# Tuning a minibinder against a Ruminococcus Spo0A-domain protein

The starting design was a 77-residue minibinder that lay edge to edge with a strand of its target, a sporulation initiation factor Spo0A C-terminal domain-containing protein from Ruminococcus sp.

Target (possibly one domain of the protein): MREKETKFMDEVIIYNEGELHYEITRILNSLCFSPKYDGFNYLREAVRIVFASDRLMTGISKTVYPLVAKRSGKTPAAVERGMRFAISRAWEISETESKLKIFGNRALDKNWVPTNGELIYSLVDRLCCEAMLDSERYL

Starting binder: SIDVEVRERPDYWVVFGQISSGDNTNIYRIRLPKRENTSRDSVYRKIYRILEEALELLKSGESFETIKRAFIERLRQ

A model of the two together, with the target as the first chain:
């Protein structure tokens, strides 16, 4: 009976651009990403783009890299390499506990490093989960 | 400005919305269950109308929390 009413509740995820920027930055910092690397900004822009549309699902190189490159004044290849470098640097120094909060049990594999797409998608999913808890307050 | 994109899934609609006024941008990611008599076009028109209301609040300088609350209340109607 109660579940019937919650089944009809729409899932609504809302961020203003500043809040989204802040939350992505906070998560990247918790994983020891450094803003001194171009990949930090590329990842932040990529997460914003994918959060606002479903484009990563079918091709990061055909959709996300070109859009980030256009906004950054770079090439898609430079975006791809910059992201990959930033991830590898962050994974070398970030704590397993921080990785577990975002990726769960996959972070227990010490040899595992996420691909650009895996990281971007996981951050989008995390933002959605956090925002869903906020929207439920208005029930 | 208003931007709306609707994607169909087996059991629900995924809607991506955005409103912008000056430097202020609000981004919406919405999952709506499929109900009787819903179509891609009807979902698009419903969300666009509610985003028009949200844009007017954004232009008038209302707080993000007020705009978010108003959107959710309208969506439930």
């Amino acid at each position: 009976m109660r579940e019937k009413e919650t089944k009809f509740m729409d899932e609504v995820i809302i961020y203003n651009e500043g809040e989204l920027h802040y939350e992505i930055t906070r998560i990247l910092n918790s994983l020891c990403f450094s803003p001194k690397y171009d990949g930090f900004n590329y990842l932040r822009e990529a997460v914003r783009i994918v959060f606002a549309s479903d484009r990563l699902m079918t091709g990061i190189s055909k959709t996300v890299y070109p859009l980030v490159a256009k906004r950054s004044g770079k090439t898609p290849a430079a975006v791809e390499r910059g992201m990959r470098f930033a991830i590898s640097r962050a994974w070398e120094i970030s704590e397993t506990e921080s990785k577990l909060k975002i990726f769960g049990n996959r972070a227990l594999d010490k040899n595992w490093v996420p691909t650009n797409g895996e990281l971007i998608y996981s951050l989008v999913d995390r933002l959605c989960c956090e925002a869903m808890l906020d929207s439920e307050r208005y029930l | 400005s208003i931007d709306v994109e609707v994607r169909e899934r087996p059991d629900y609609w995924v809607v991506f919305g955005q409103i912008s006024s000056g430097d202020n941008t609000n981004i919406y990611r919405i999952r709506l269950p499929k109900r009787e008599n819903t179509s891609r076009d009807s979902v698009y028109r419903k969300i666009y109308r509610i985003l028009e209301e949200a844009l007017e609040l954004l232009k008038s300088g209302e707080s993000f929390e007020t705009i978010k609350r108003a959107f959710i209340e309208r969506l439930r109607q």

The binder's third strand made backbone hydrogen bonds to target E11, I13, Y15 and E17. On one side, binder F16 and I27 rested against the target's F51–D54 patch. On the other, the binder's second helix covered target V12, I14 and Y138.

Nothing here was measured: the structures were predicted, and each effect came from comparing computed interfaces. Each mutant was built on the best design so far, the incumbent, and judged against it. Mutations always refer to the binder.

## Y28→F + L32→I

The modelled interface deteriorated. On the third strand, F28 touched target I14 just as tyrosine had, while I32 traded target D10 for F8. Binder I72 also lost target I14. Either mutation could have been responsible.

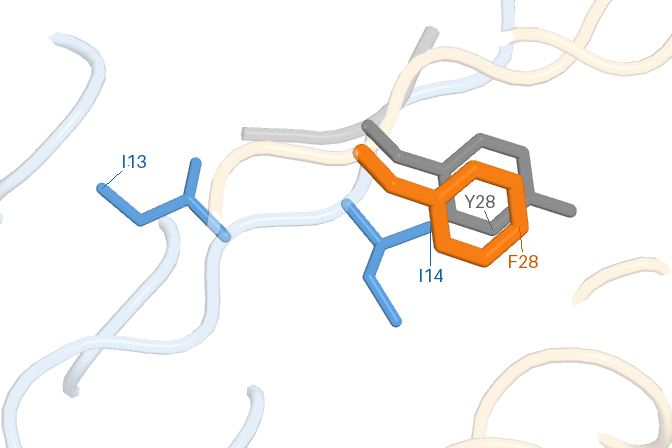
Y28→F beside target I13 and I14, with the old side chain gray, the new one orange and target residues blue. The close-ups each come from a single predicted structure, whose polar contacts are dashed; the discussion ignores those that don't recur across predictions.

## F16→L + I30→V + R69→K

Computed binding went down. On the second strand, F16 had spanned target A52, S53 and D54, whereas leucine only grazed A52. V30 settled against target V12, and K69 kept target Y138. Losing the broad aromatic face was the likeliest cost.

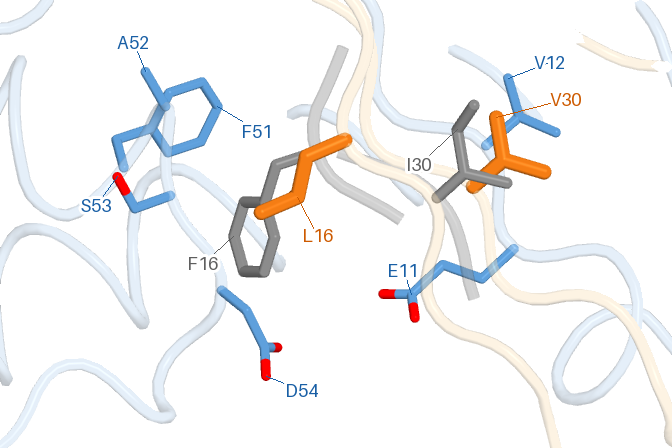
F16→L and I30→V with target E11, V12 and F51–D54.

## I27→Y + A54→S + E65→Q

The calculation favored this mutant, which became the incumbent. Y27 kept isoleucine's backbone bond to target Y15 and its packing on F51 and A52, then added L20 and hydrogen bonds to E17 and R48. A ring with a polar tip plausibly suited this partly greasy, partly charged site. Binder S54 made no lasting contact, and Q65 gave up a hydrogen bond to target Y138.

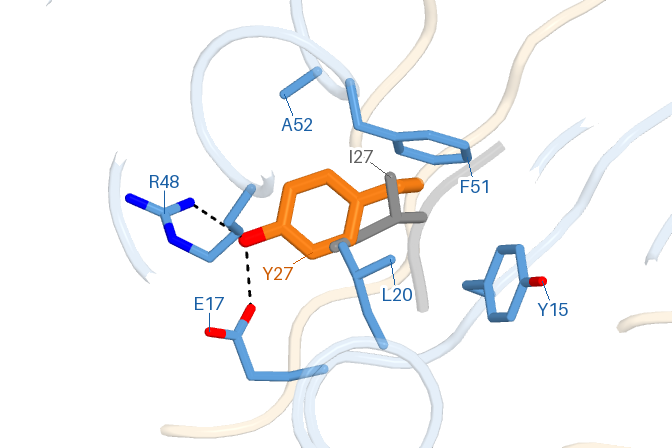
I27→Y among target Y15, E17, L20, R48, F51 and A52.

## T25→I + Y27→L + Q65→A

Predicted binding fell. Leucine retained the backbone bond and target F51, but lost E17, L20, R48 and A52. I25 preserved its backbone bond to target E17, and A65 lost only a faint contact. This suggested that position 27 needed more than hydrophobicity.

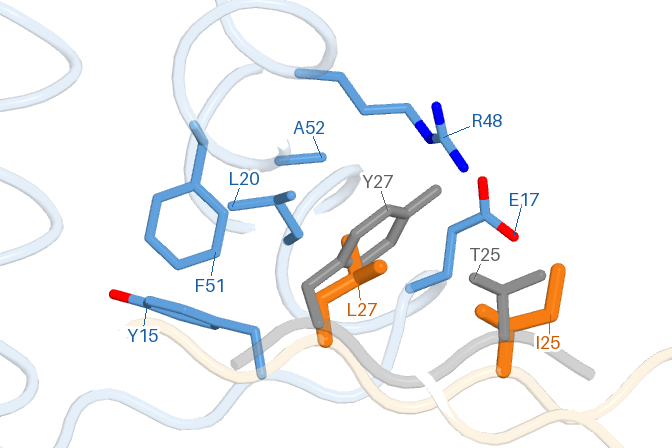
Y27→L and T25→I with target Y15, E17, L20, R48, F51 and A52.

## Y28→F + R45→E

The modelled interface was essentially unchanged, so the incumbent stayed. F28 still lay on target I14, and position 45, in the first helix, was out of contact with either charge. The hydroxyl of Y28 looked dispensable.

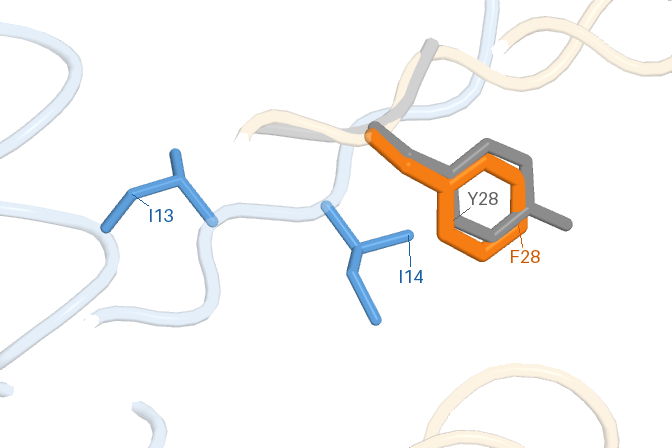
Y28→F next to target I13 and I14.

## Y28→F + E36→P + L75→H

Computed binding held about level, and the mutant was not kept. F28 again held target I14. Proline removed a loop salt bridge to target R2, while H75, ending the second helix, pressed more closely on target V12. The loss and gain may have cancelled, or both been minor.

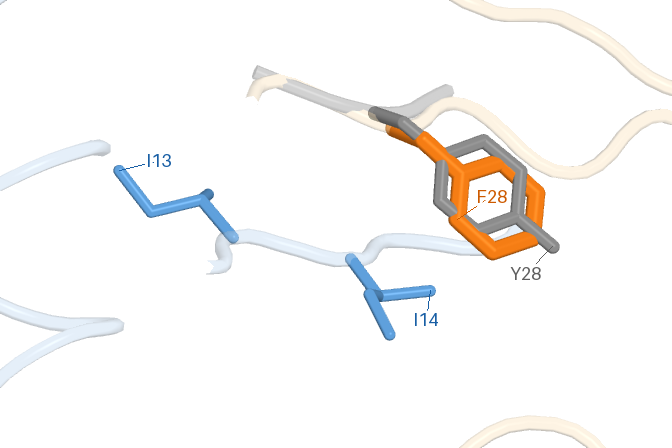
Y28→F shown with target I13 and I14.

## R7→I + N26→I + E73→R

The modelled interface improved, and all three mutations were carried forward. On the first strand, I7 left target D54 and only brushed R55. I26 packed on target N16 as asparagine had, R73 had no stable partner, and binder P33 picked up target D10. These contacts did not explain the gain well.

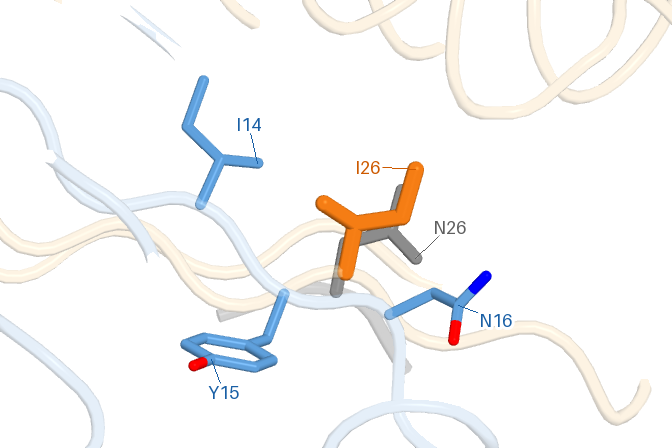
N26→I beside target I14, Y15 and N16.

## K46→W + L75→H

Computed binding went up, making this the incumbent. K46, in the first helix, had been out of contact, and L75 had only skimmed target D10 and V12. Now W46, H75 and binder I30 gathered around target M9, with H75 also bonding to it backbone to backbone. Binder R31 gained a backbone bond and a salt bridge to target D10.

Methionine packs well against aromatic rings, so enclosing it probably helped. Since L75→H had appeared in a neutral mutant earlier, the gain may have needed W46.

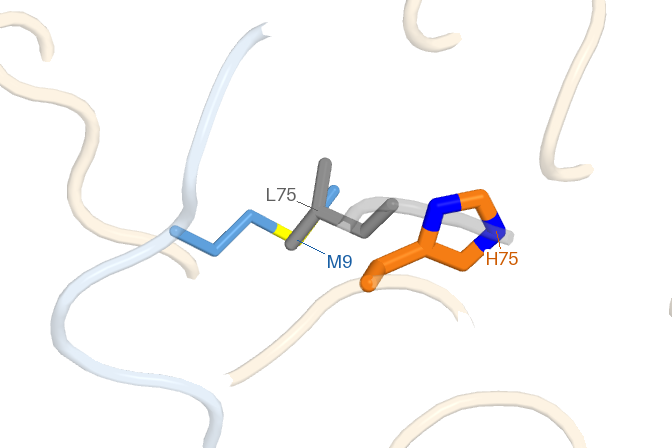
L75→H near target M9, with the old binder overlaid on the new pose.

## R9→K + I30→R

The calculation strongly disfavored this pair. On the first strand, K9 lost arginine's salt bridge to target D54. R30 gave up packing on target M9 and formed a salt bridge to D10, but binder R31 lost its bonds to that same aspartate, and binder L32 lost target M9. The new charge pair apparently could not repay the disruption.

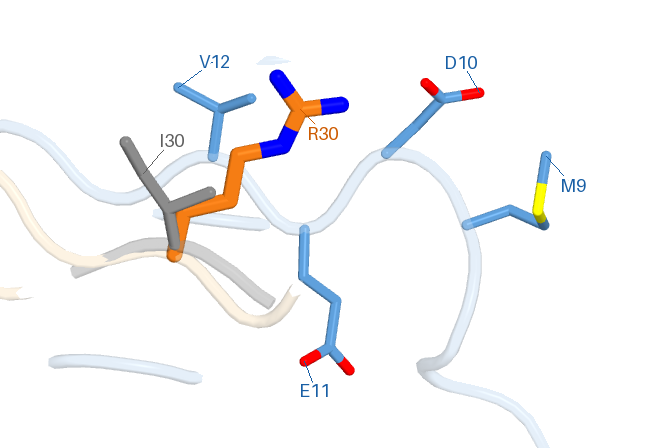
I30→R alongside target M9, D10, E11 and V12.

## P33→Y + H75→N + R76→K

Predicted binding declined. Y33 swapped target F8 for D10, and N75 still contacted target M9. The clearest loss was in the C-terminal loop. R76 had packed on target V12 and L139, hydrogen-bonded to S135 and formed a salt bridge with E136, yet lysine held none of these. Arginine's longer reach and multiple hydrogen-bond donors may have mattered beyond its charge.

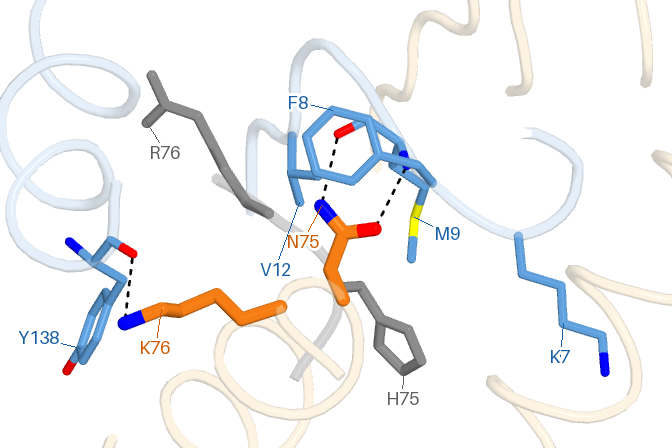
R76→K and H75→N with target K7, F8, M9, V12 and Y138, the old binder overlaid on the new pose.

## E5→A + F64→L + F71→I

The modelled interface deteriorated sharply. In the second helix, L64 no longer reached target I14, and I71 kept I14 but lost M9 and V12. Binder Y27 also slipped off target L20 and F51. E5 had hardly been in contact, so shrinking the two rings over the target strand was the more likely cause.

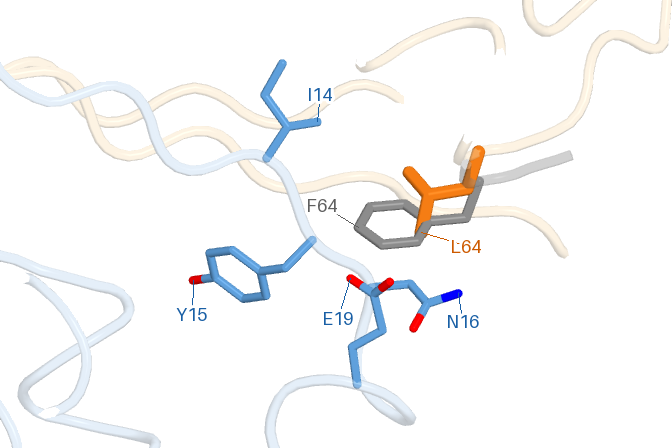
F64→L over target I14, Y15, N16 and E19.

## R29→Q + S42→E + I72→V

This mutant was disfavored by the calculation. Q29 kept the hydrogen bonds to the backbones of target I13 and F51 but fell short of C128. V72 lost target I14 while gaining L139, and position 42 stayed out of contact. Both shortened side chains may have loosened the fit.

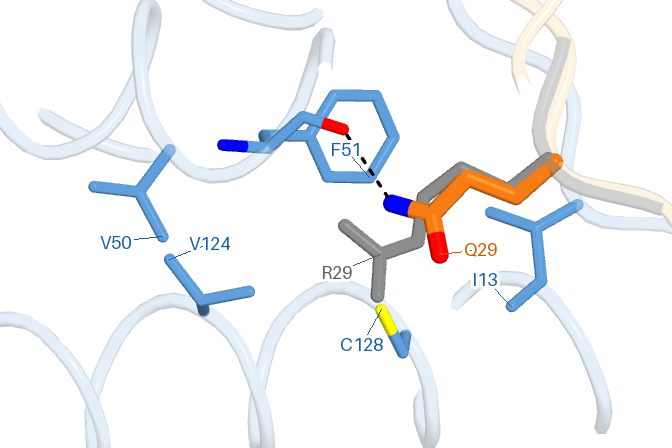
R29→Q among target I13, V50, F51, V124 and C128.

## F16→N + Y27→V + R76→V

Computed binding dropped steeply. N16 barely reached target A52. V27 lost target L20, F51, A52 and the hydrogen bond to E17, while V76 retained only target V12. Three well-connected side chains shrank together, so their individual costs could not be separated.

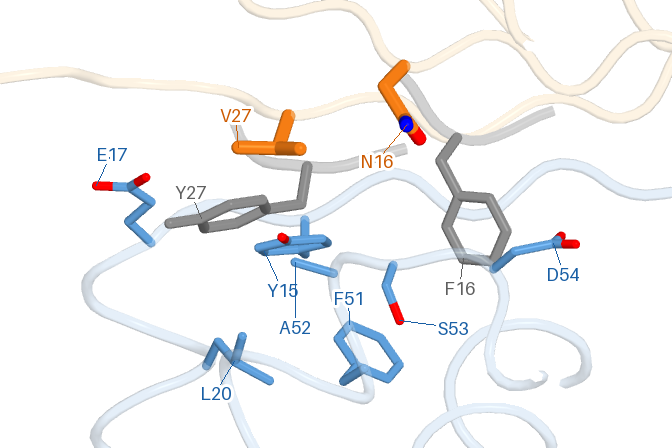
Y27→V and F16→N with target Y15, E17, L20 and F51–D54.

## Y27→V + H75→W + R76→M

Predicted binding went down by a wide margin. V27 kept just its backbone bond and target A52. W75 packed on target M9 and V12 without the backbone bond to M9, and M76 touched only target L139. The nonpolar replacements seemed unable to make up for the lost hydrogen bonds and salt bridge.

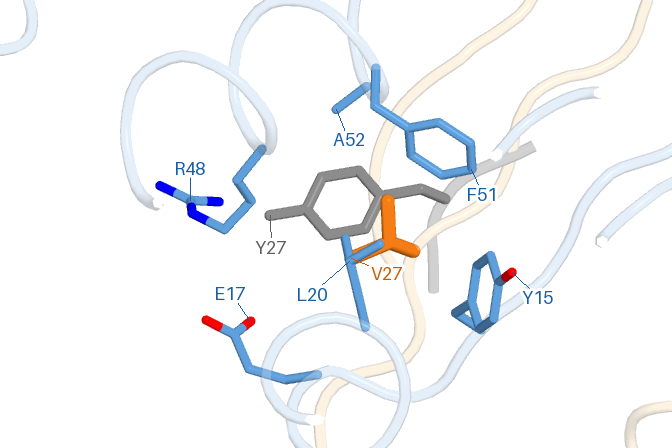
Y27→V facing target Y15, E17, L20, R48, F51 and A52.

## Y28→F + I50→L + R76→N

The modelled interface became much worse. F28 stayed on target I14, and position 50, in the first helix, grazed target M9 before and after. N76 retained target L139 but lost V12, S135 and E136. With Y28→F tolerated in two earlier mutants, R76→N was the leading suspect.

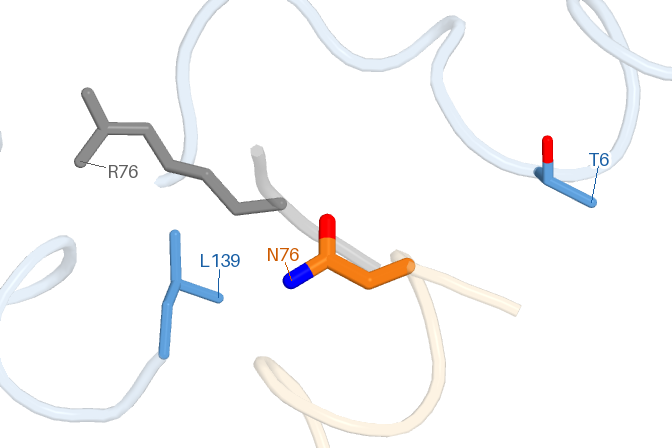
R76→N with target T6 and L139, the old binder overlaid on the new pose.

## E5→R + R29→L + R76→M

Computed binding decreased. R5 gained a salt bridge to target D54, and L29 added target I13 and M132 packing while losing the hydrogen bond to F51. M76 shifted onto target M9, E11 and V12, abandoning S135, E136 and L139. Binder F16 also lost target A52 and S53. The new contacts presumably did not cover those losses.

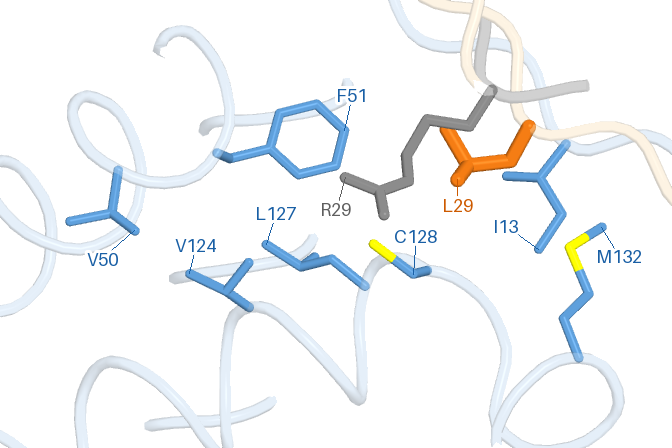
R29→L among target I13, V50, F51, V124, L127, C128 and M132.

## The resulting design

The best design was the incumbent established by K46→W + L75→H, which also carried I27→Y + A54→S + E65→Q and R7→I + N26→I + E73→R. The calculation favored it far above the start, and its predicted interface was confident.

Final binder: SIDVEVIERPDYWVVFGQISSGDNTIYYRIRLPKRENTSRDSVYRWIYRILEESLELLKSGESFQTIKRAFIRRHRQ

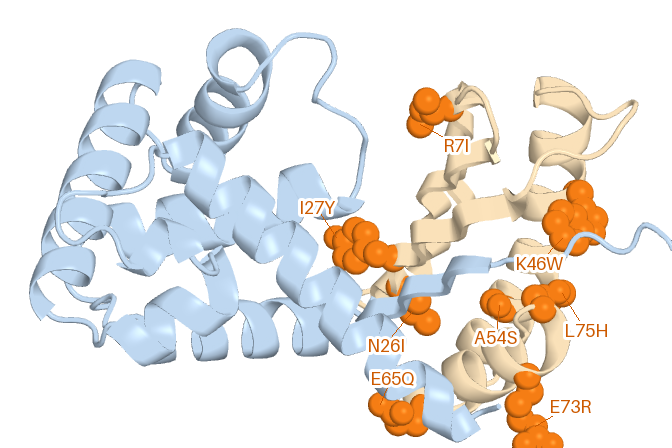
The final complex, target pale blue and binder pale orange, with side chains changed from the start as orange spheres.

## What this target wants

The predictions favored a binder strand paired along target D10–E17, with large side chains gripping both sides. Because mutations came in groups, the preferences at single positions remain inferences.

On one side, they favored Y27 reaching target E17, L20 and F51, F16 covering target A52–D54, and R29 extending to target F51 and C128. On the other, they favored F64, F71 and I72 over the target's hydrophobic strand residues, with I30, W46 and H75 enclosing target M9. Binder arginines supplied the main salt bridges: R9 to target D54, R31 to target D10 and E11, and R76 to target E136.

The changes to avoid were smaller side chains at binder 16, 27, 29, 64, 71 or 72, a charge at 30, and replacement of R9 or R76, even by lysine. Every mutant containing one was disfavored, whereas binder 28 appeared to accept either tyrosine or phenylalanine.